# A nanobody against a ToxN/AbiQ family toxin

The target, a type III toxin-antitoxin system toxin from Alkaliphilus oremlandii: MRLVIQSELGFFLTHFFMGRETMDKLKFYEINTNYIQYLKKYDHRVPNIDYKEHNKFLCGVVLDVNGNKYYAPVSSLCKEQQTNFIIKNNKGKSIASLRLSFMLPVPDRVLTIKNFKDEDYKYRRLLMEELKYLVFCQENGQ

The starting nanobody: QVQLQESGGGLVQAGGSLRLSCAASGSISSFNSVGWYRQAPGKQREFVAISINGVIKYAGSVKGRFTISRDNAKNTVYLQMNSLEPEDTAVYYCNVEKDFGSYWGQGTQVTVSA

Predicted starting complex, target first:
Amino acid sequence: MRLVIQSELGFFLTHFFMGRETMDKLKFYEINTNYIQYLKKYDHRVPNIDYKEHNKFLCGVVLDVNGNKYYAPVSSLCKEQQTNFIIKNNKGKSIASLRLSFMLPVPDRVLTIKNFKDEDYKYRRLLMEELKYLVFCQENGQ
Amino acid sequence: QVQLQESGGGLVQAGGSLRLSCAASGSISSFNSVGWYRQAPGKQREFVAISINGVIKYAGSVKGRFTISRDNAKNTVYLQMNSLEPEDTAVYYCNVEKDFGSYWGQGTQVTVSA
């Protein structure tokens, strides 16, 4: 029972989160706007949307491959799929997802830790719930 | 919108090989992820192989036997399946993701006889 349902989601998470046992605690980041606009010109796999306008921010480090640190966007989409890590609130309701298909290798210097204190109250609470769940899953191997 | 069509399934004896193809209606060099999933009768769909931004992962049950690859000129994603076992019997589905969208094919049946 546990292996059938949890193995699909847990297997994918294990491959992405447990690849390095000493990886730092997950955080939310904003990416430098000029850097992402530069990447879009040269890498067709970078999504063709305005990250700032669509309120896209990143969570990481979700994967480290030979020192290349990958960060994945957080989205309000809750569609269950192997490449979407569903973020749930404390009542078990799906509230967001980590879109692993759109993860990017990003150098540290173009990232800024997202500051929740400057957001309005409702959005700040949502961000705190999302990050709390992700850190809990990271710490418990989920 | 991306349209996908799987092919290459069929009946094969255990120990044999098959190569599945997934033809796409767009340029596959722009896809953020390409992957293969399978669903056996009475079971949930399960992950087989995925390539996300060039990082490739396999399900433990197929690692070393299956290989995902692509041919950009033909706009086709492949799954090479070697050393097939009866437990590999399933409908195999292709999935791609692009620009935050997700697209699925209709599936191709693979049957491995003892």

Both chains are numbered sequentially, without an antibody numbering scheme. Every structure and binding outcome here is a computer prediction, with nothing measured.

Let's look at the site. In the binder's CDR1, N32 hydrogen-bonds to the backbone of target R45, and S33 to target S101. In CDR2, I52 lies against target F12, L100, S101 and M103, while N53 hydrogen-bonds to target R45 and the M103 backbone. In CDR3, E97 pairs with target R99, and F100 sits among target P47, I49, K56, P73 and F102.

Mutations are always in the binder, and each variant is compared with the working design, the best so far.

## CDR2 and the neighbouring loops

We begin with I52L and N53L, and predicted affinity rises sharply. L52 now rests on target L13 and S101, while position 53 trades its hydrogen bonds for packing against target L9 and M103. Binder N32 also gains a bond to the target's S101 backbone. Covering the helix's leucines with nonpolar side chains plausibly helps, though the two mutations aren't separated here. Both enter the working design.

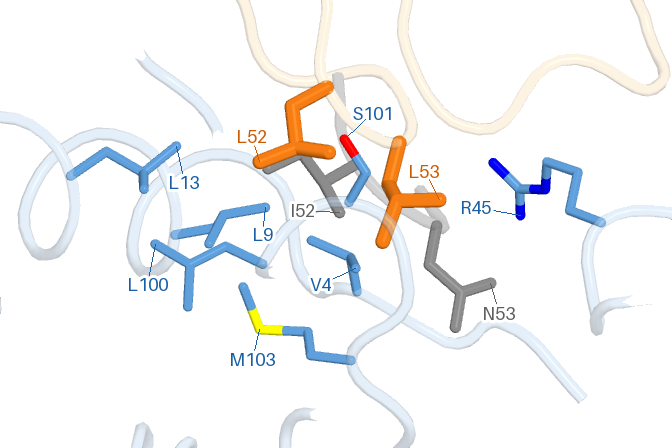
I52L and N53L near target L9, L13 and M103, with old side chains gray, new ones orange and target residues blue. These views use one predicted model apiece and draw its polar contacts as dashes; some don't hold up in repeat predictions, and the text doesn't count them.

With K57E and D99N, predicted affinity falls steeply. Binder K57 only grazed the target, whereas D99 hydrogen-bonded to the backbone of target N48. The variant has no reliable pose, so we can't tell which change of charge matters.

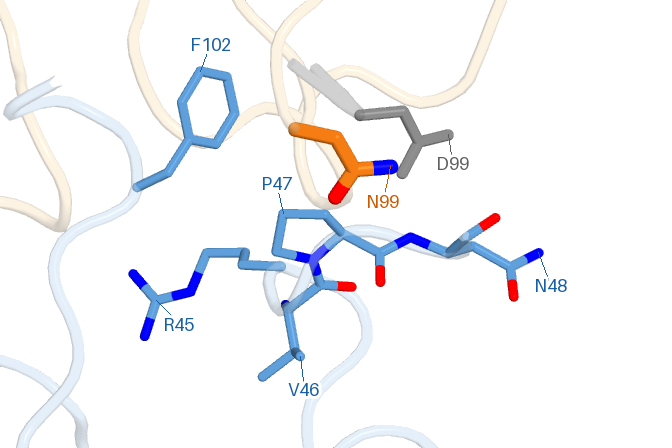
D99N near target P47 and N48, laid onto the earlier pose.

Pair D99N with F31G instead, and predicted affinity falls. Position 31 is marginal before and after. The binder shifts, N99 leaves target N48 for R45, and binder N32 loses both backbone hydrogen bonds. Aspartate may suit the N48 backbone better, although glycine could also loosen CDR1.

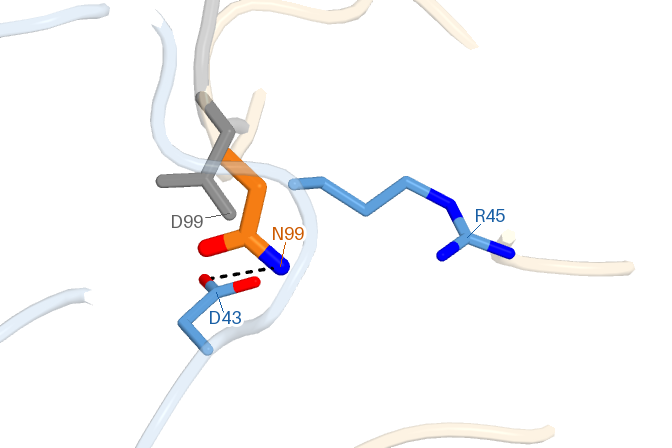
D99N near target D43 and R45, with the old binder laid onto the new pose.

L53T with S102A leaves predicted affinity about level. In a shifted pose, T53 meets target Y70 in place of L9 and M103, and A102 lacks the hydroxyl that bonded to target Q81. The contacts don't explain why these losses are tolerated. We keep the working design.

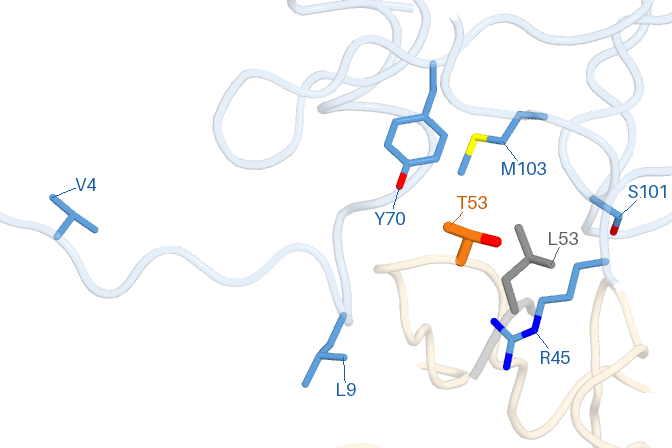
L53T among target L9, Y70 and M103.

What about E97H and F100Y? Predicted affinity falls a long way, and no dependable pose emerges. E97 had a salt bridge to target R99 and hydrogen bonds to target Q81, T83 and S101. Histidine removes the negative charge, while tyrosine adds a hydroxyl to F100's largely nonpolar pocket. Either could be costly.

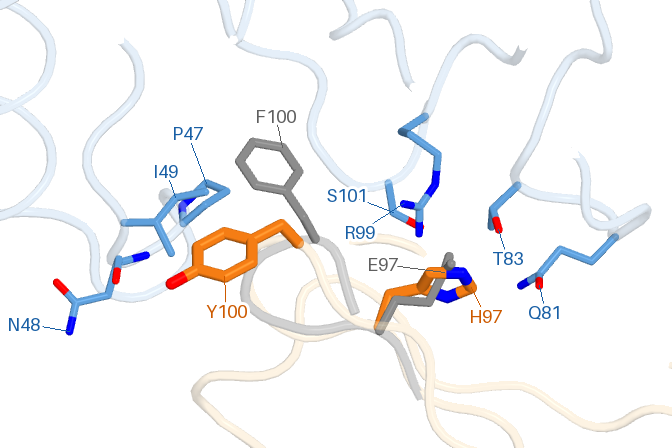
E97H and F100Y near target P47, I49 and R99, laid onto the earlier pose.

For L52M and L53N, predicted affinity falls. M52 touches target F12, T83, L100 and S101 but leaves L13, and N53 keeps only target M103. Binder V55 also loses target Q6 and L9. Uncovering that helix face seems the likely cost.

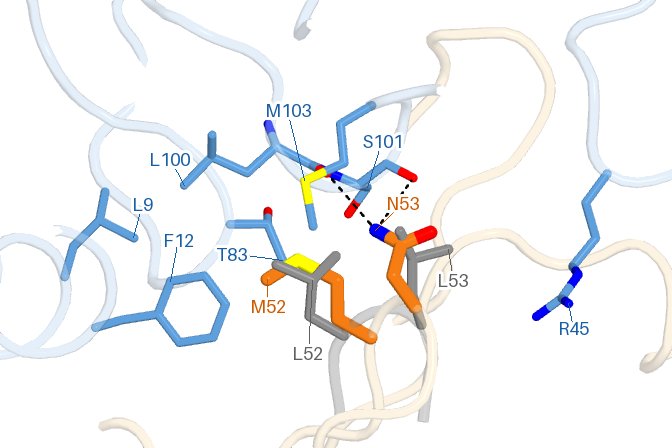
L52M and L53N near target L9, F12 and M103.

## CDR3 and the target's loops

D99S together with F100L brings a fall in predicted affinity. S99 gives up the bond to target N48. The phenylalanine reached target P47, I49, Y51, K56, P73 and F102; leucine, in a shifted pose, reaches only target F57 and F102. A broad ring probably fills this pocket better, though the serine may share the blame.

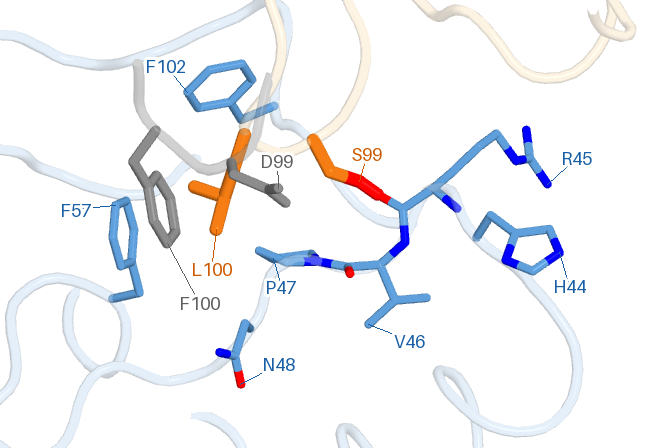
D99S and F100L near target N48, F57 and F102.

Now take E97D and S102T: predicted affinity rises. D97 retains glutamate's salt bridge to target R99 and its hydrogen bonds, and T102 bonds to target Q81 as serine did. Unchanged contacts can't explain the gain, though less flexible side chains may pay less to settle into place. We carry both mutations forward.

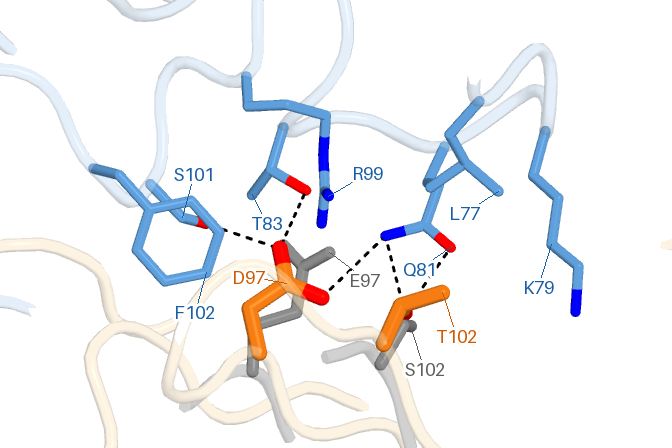
E97D and S102T near target Q81, T83, R99 and S101.

## CDR1 and CDR2 around target R45 and S101

With S30T and N32H, predicted affinity falls heavily, leaving no trustworthy pose. S30 only brushed target H44 and R45, but N32 bonded to the backbones of target R45 and S101. A histidine ring may be unable to copy that small amide's geometry.

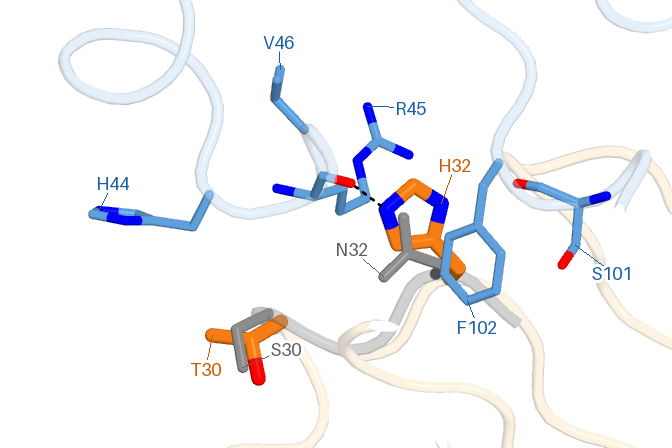
S30T and N32H near target H44, R45 and S101.

L52S and V55L send predicted affinity falling far. Serine scarcely reaches the target, where L52 packed on target L13 and S101. L55 finds no stable partner, where valine sat on target Q6 and L9. Binder L53 loses target L9 too, suggesting that these nonpolar residues work as one patch.

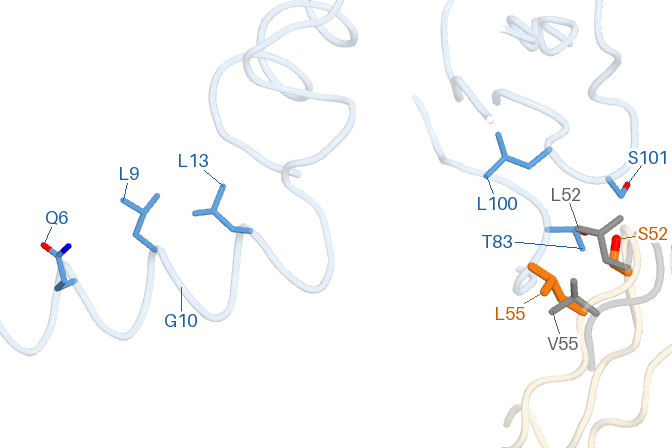
L52S and V55L near target Q6, L9 and L13.

Next come N32F and G54I, with a large fall in predicted affinity and no convincing pose. Phenylalanine cannot make N32's side-chain hydrogen bonds. Isoleucine also adds bulk where glycine skimmed target Q6, and might strain the CDR2 turn.

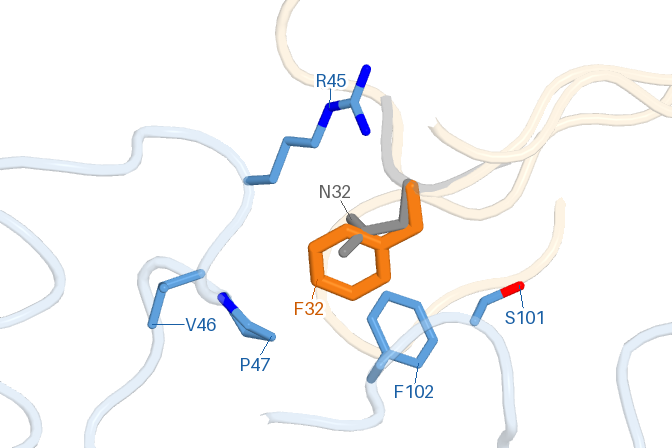
N32F near target R45, S101 and F102, laid onto the earlier pose.

For L53R and G101H, predicted affinity falls markedly. R53 bonds to the target's M103 backbone, but abandons target L9 and brings positive charge close to target R45. Repulsion is a reasonable suspect. Position 101 makes only glancing contact as either residue.

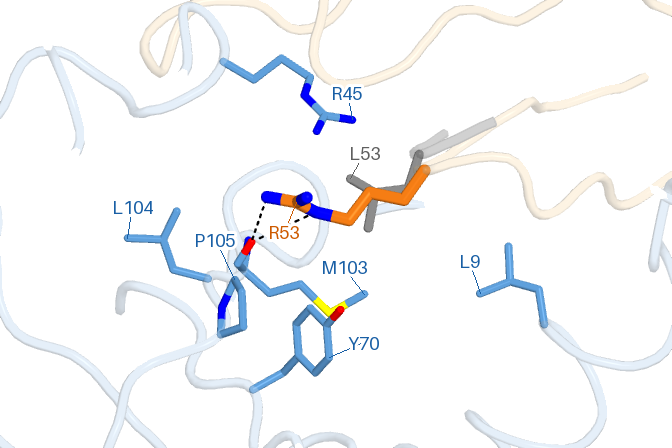
L53R near target L9, R45 and M103.

N32E with K98V also produces a steep fall in predicted affinity, with the pose uncertain. K98 hardly touched target F102. Glutamate is longer than N32 and cannot donate a hydrogen bond, so it probably fits the target's backbone poorly, even near an arginine.

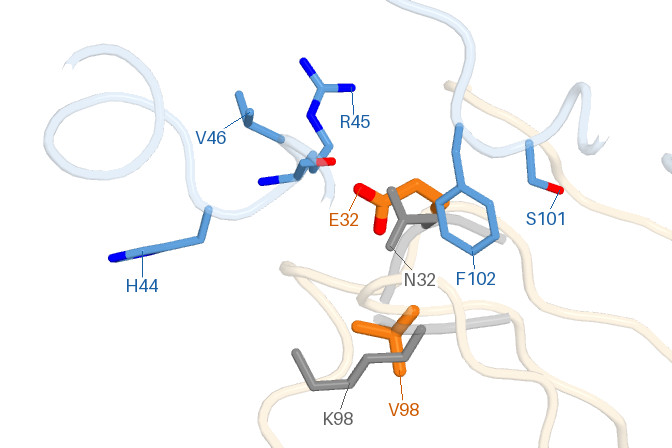
N32E and K98V near target R45, S101 and F102.

Make S29A and L52I, and predicted affinity holds roughly steady. Position 29 still just grazes target R45, and isoleucine packs on target L13 and S101 as leucine did. Since this restores the original I52, it hints that N53L drove the first gain. The working design stays as it is.

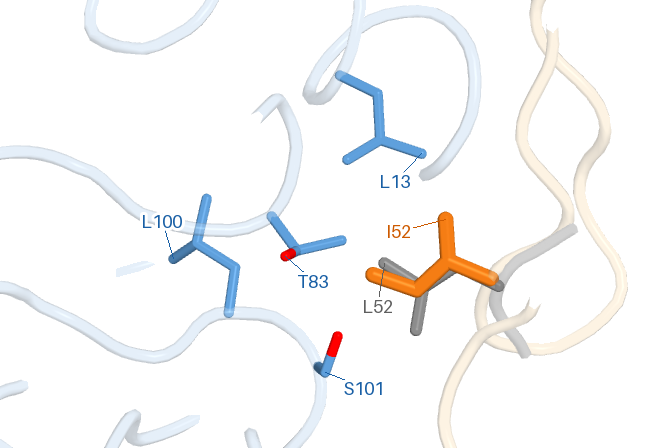
L52I near target L13 and S101.

## Across the three binding loops

L53V and K98L make predicted affinity fall sharply, and the binder has no clear placement. Valine might fall short of target L9, which L53 covered. Yet similarly sized threonine was tolerated earlier, so losing K98 may matter despite its faint contact with target F102.

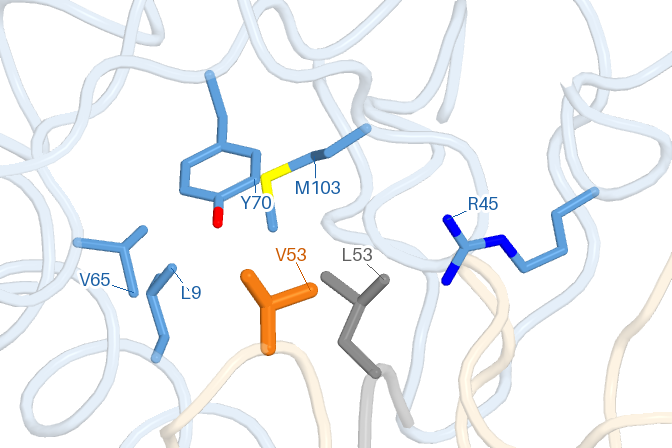
L53V near target L9, Y70 and M103.

With D99L and T102N, the fall in predicted affinity is large, again without a reliable pose. Leucine cannot reproduce D99's bond to target N48, and asparagine may not preserve T102's bond to target Q81. Alanine's earlier tolerance at 102 points tentatively to position 99.

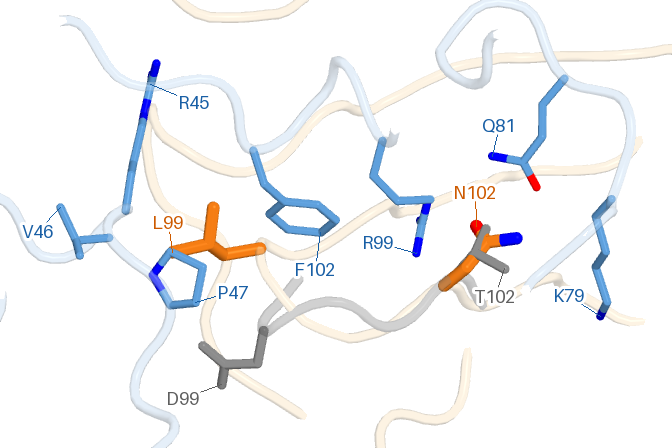
D99L and T102N near target P47, Q81 and R99, laid onto the earlier pose.

Try N32W and V55Q, and predicted affinity falls far. The binder adopts a different pose. W32 lies on target Y35, Y38, P107 and V110, away from R45 and S101, while Q55 meets target M1 and L3 instead of Q6 and L9. Tryptophan may be too large for asparagine's slot.

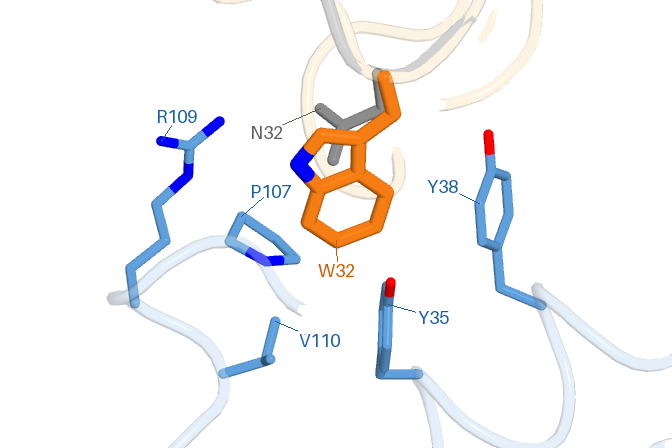
N32W near target Y35, Y38 and P107, with the old binder laid onto the new pose.

L52R with D99N gives a severe fall in predicted affinity and no credible pose. Arginine puts a charge where leucine covered target L13, and N99 removes one beside target N48. Both plausibly weaken established contacts.

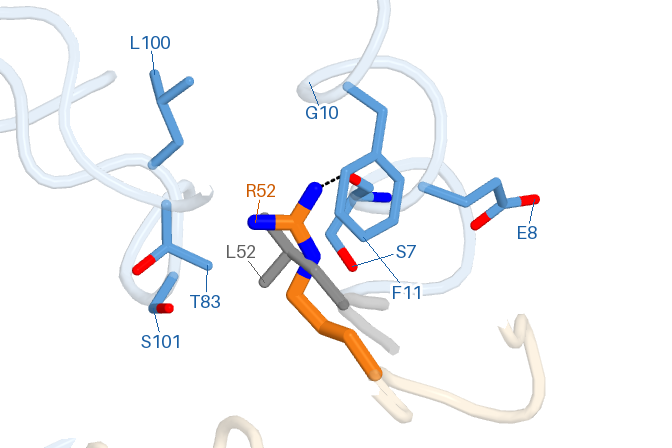
L52R near target T83, L100 and S101.

## The whole interface

The best design carries I52L, N53L, E97D and S102T. Its predicted affinity is far above the start's, and its modelled interface is moderately confident.

Its sequence: QVQLQESGGGLVQAGGSLRLSCAASGSISSFNSVGWYRQAPGKQREFVAISLLGVIKYAGSVKGRFTISRDNAKNTVYLQMNSLEPEDTAVYYCNVDKDFGTYWGQGTQVTVSA

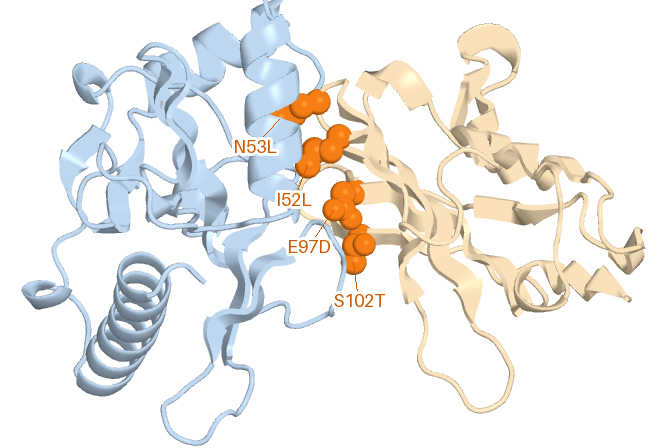
The final complex, with the target pale blue, the binder pale orange and the changed side chains as orange spheres.

So what does this target want? Because mutations came in pairs, each preference is an inference. The predictions favor a nonpolar CDR2 patch against target Q6, L9 and L13: leucine or isoleucine at binder position 52, leucine at 53 (with threonine tolerated) and valine at 55. They favor asparagine at 32, bridging the backbones of target R45 and S101.

In CDR3, they favor an acid at binder position 97 facing target R99, aspartate at 99 against the target's N48 backbone, and phenylalanine at 100 in the pocket by target P47, I49 and F102. Aspartate at 97 does best alongside threonine at 102, which reaches target Q81.

They argue against larger residues at binder position 32, arginine at 52 or 53, serine at 52, and removing the negative charge at 97 or 99.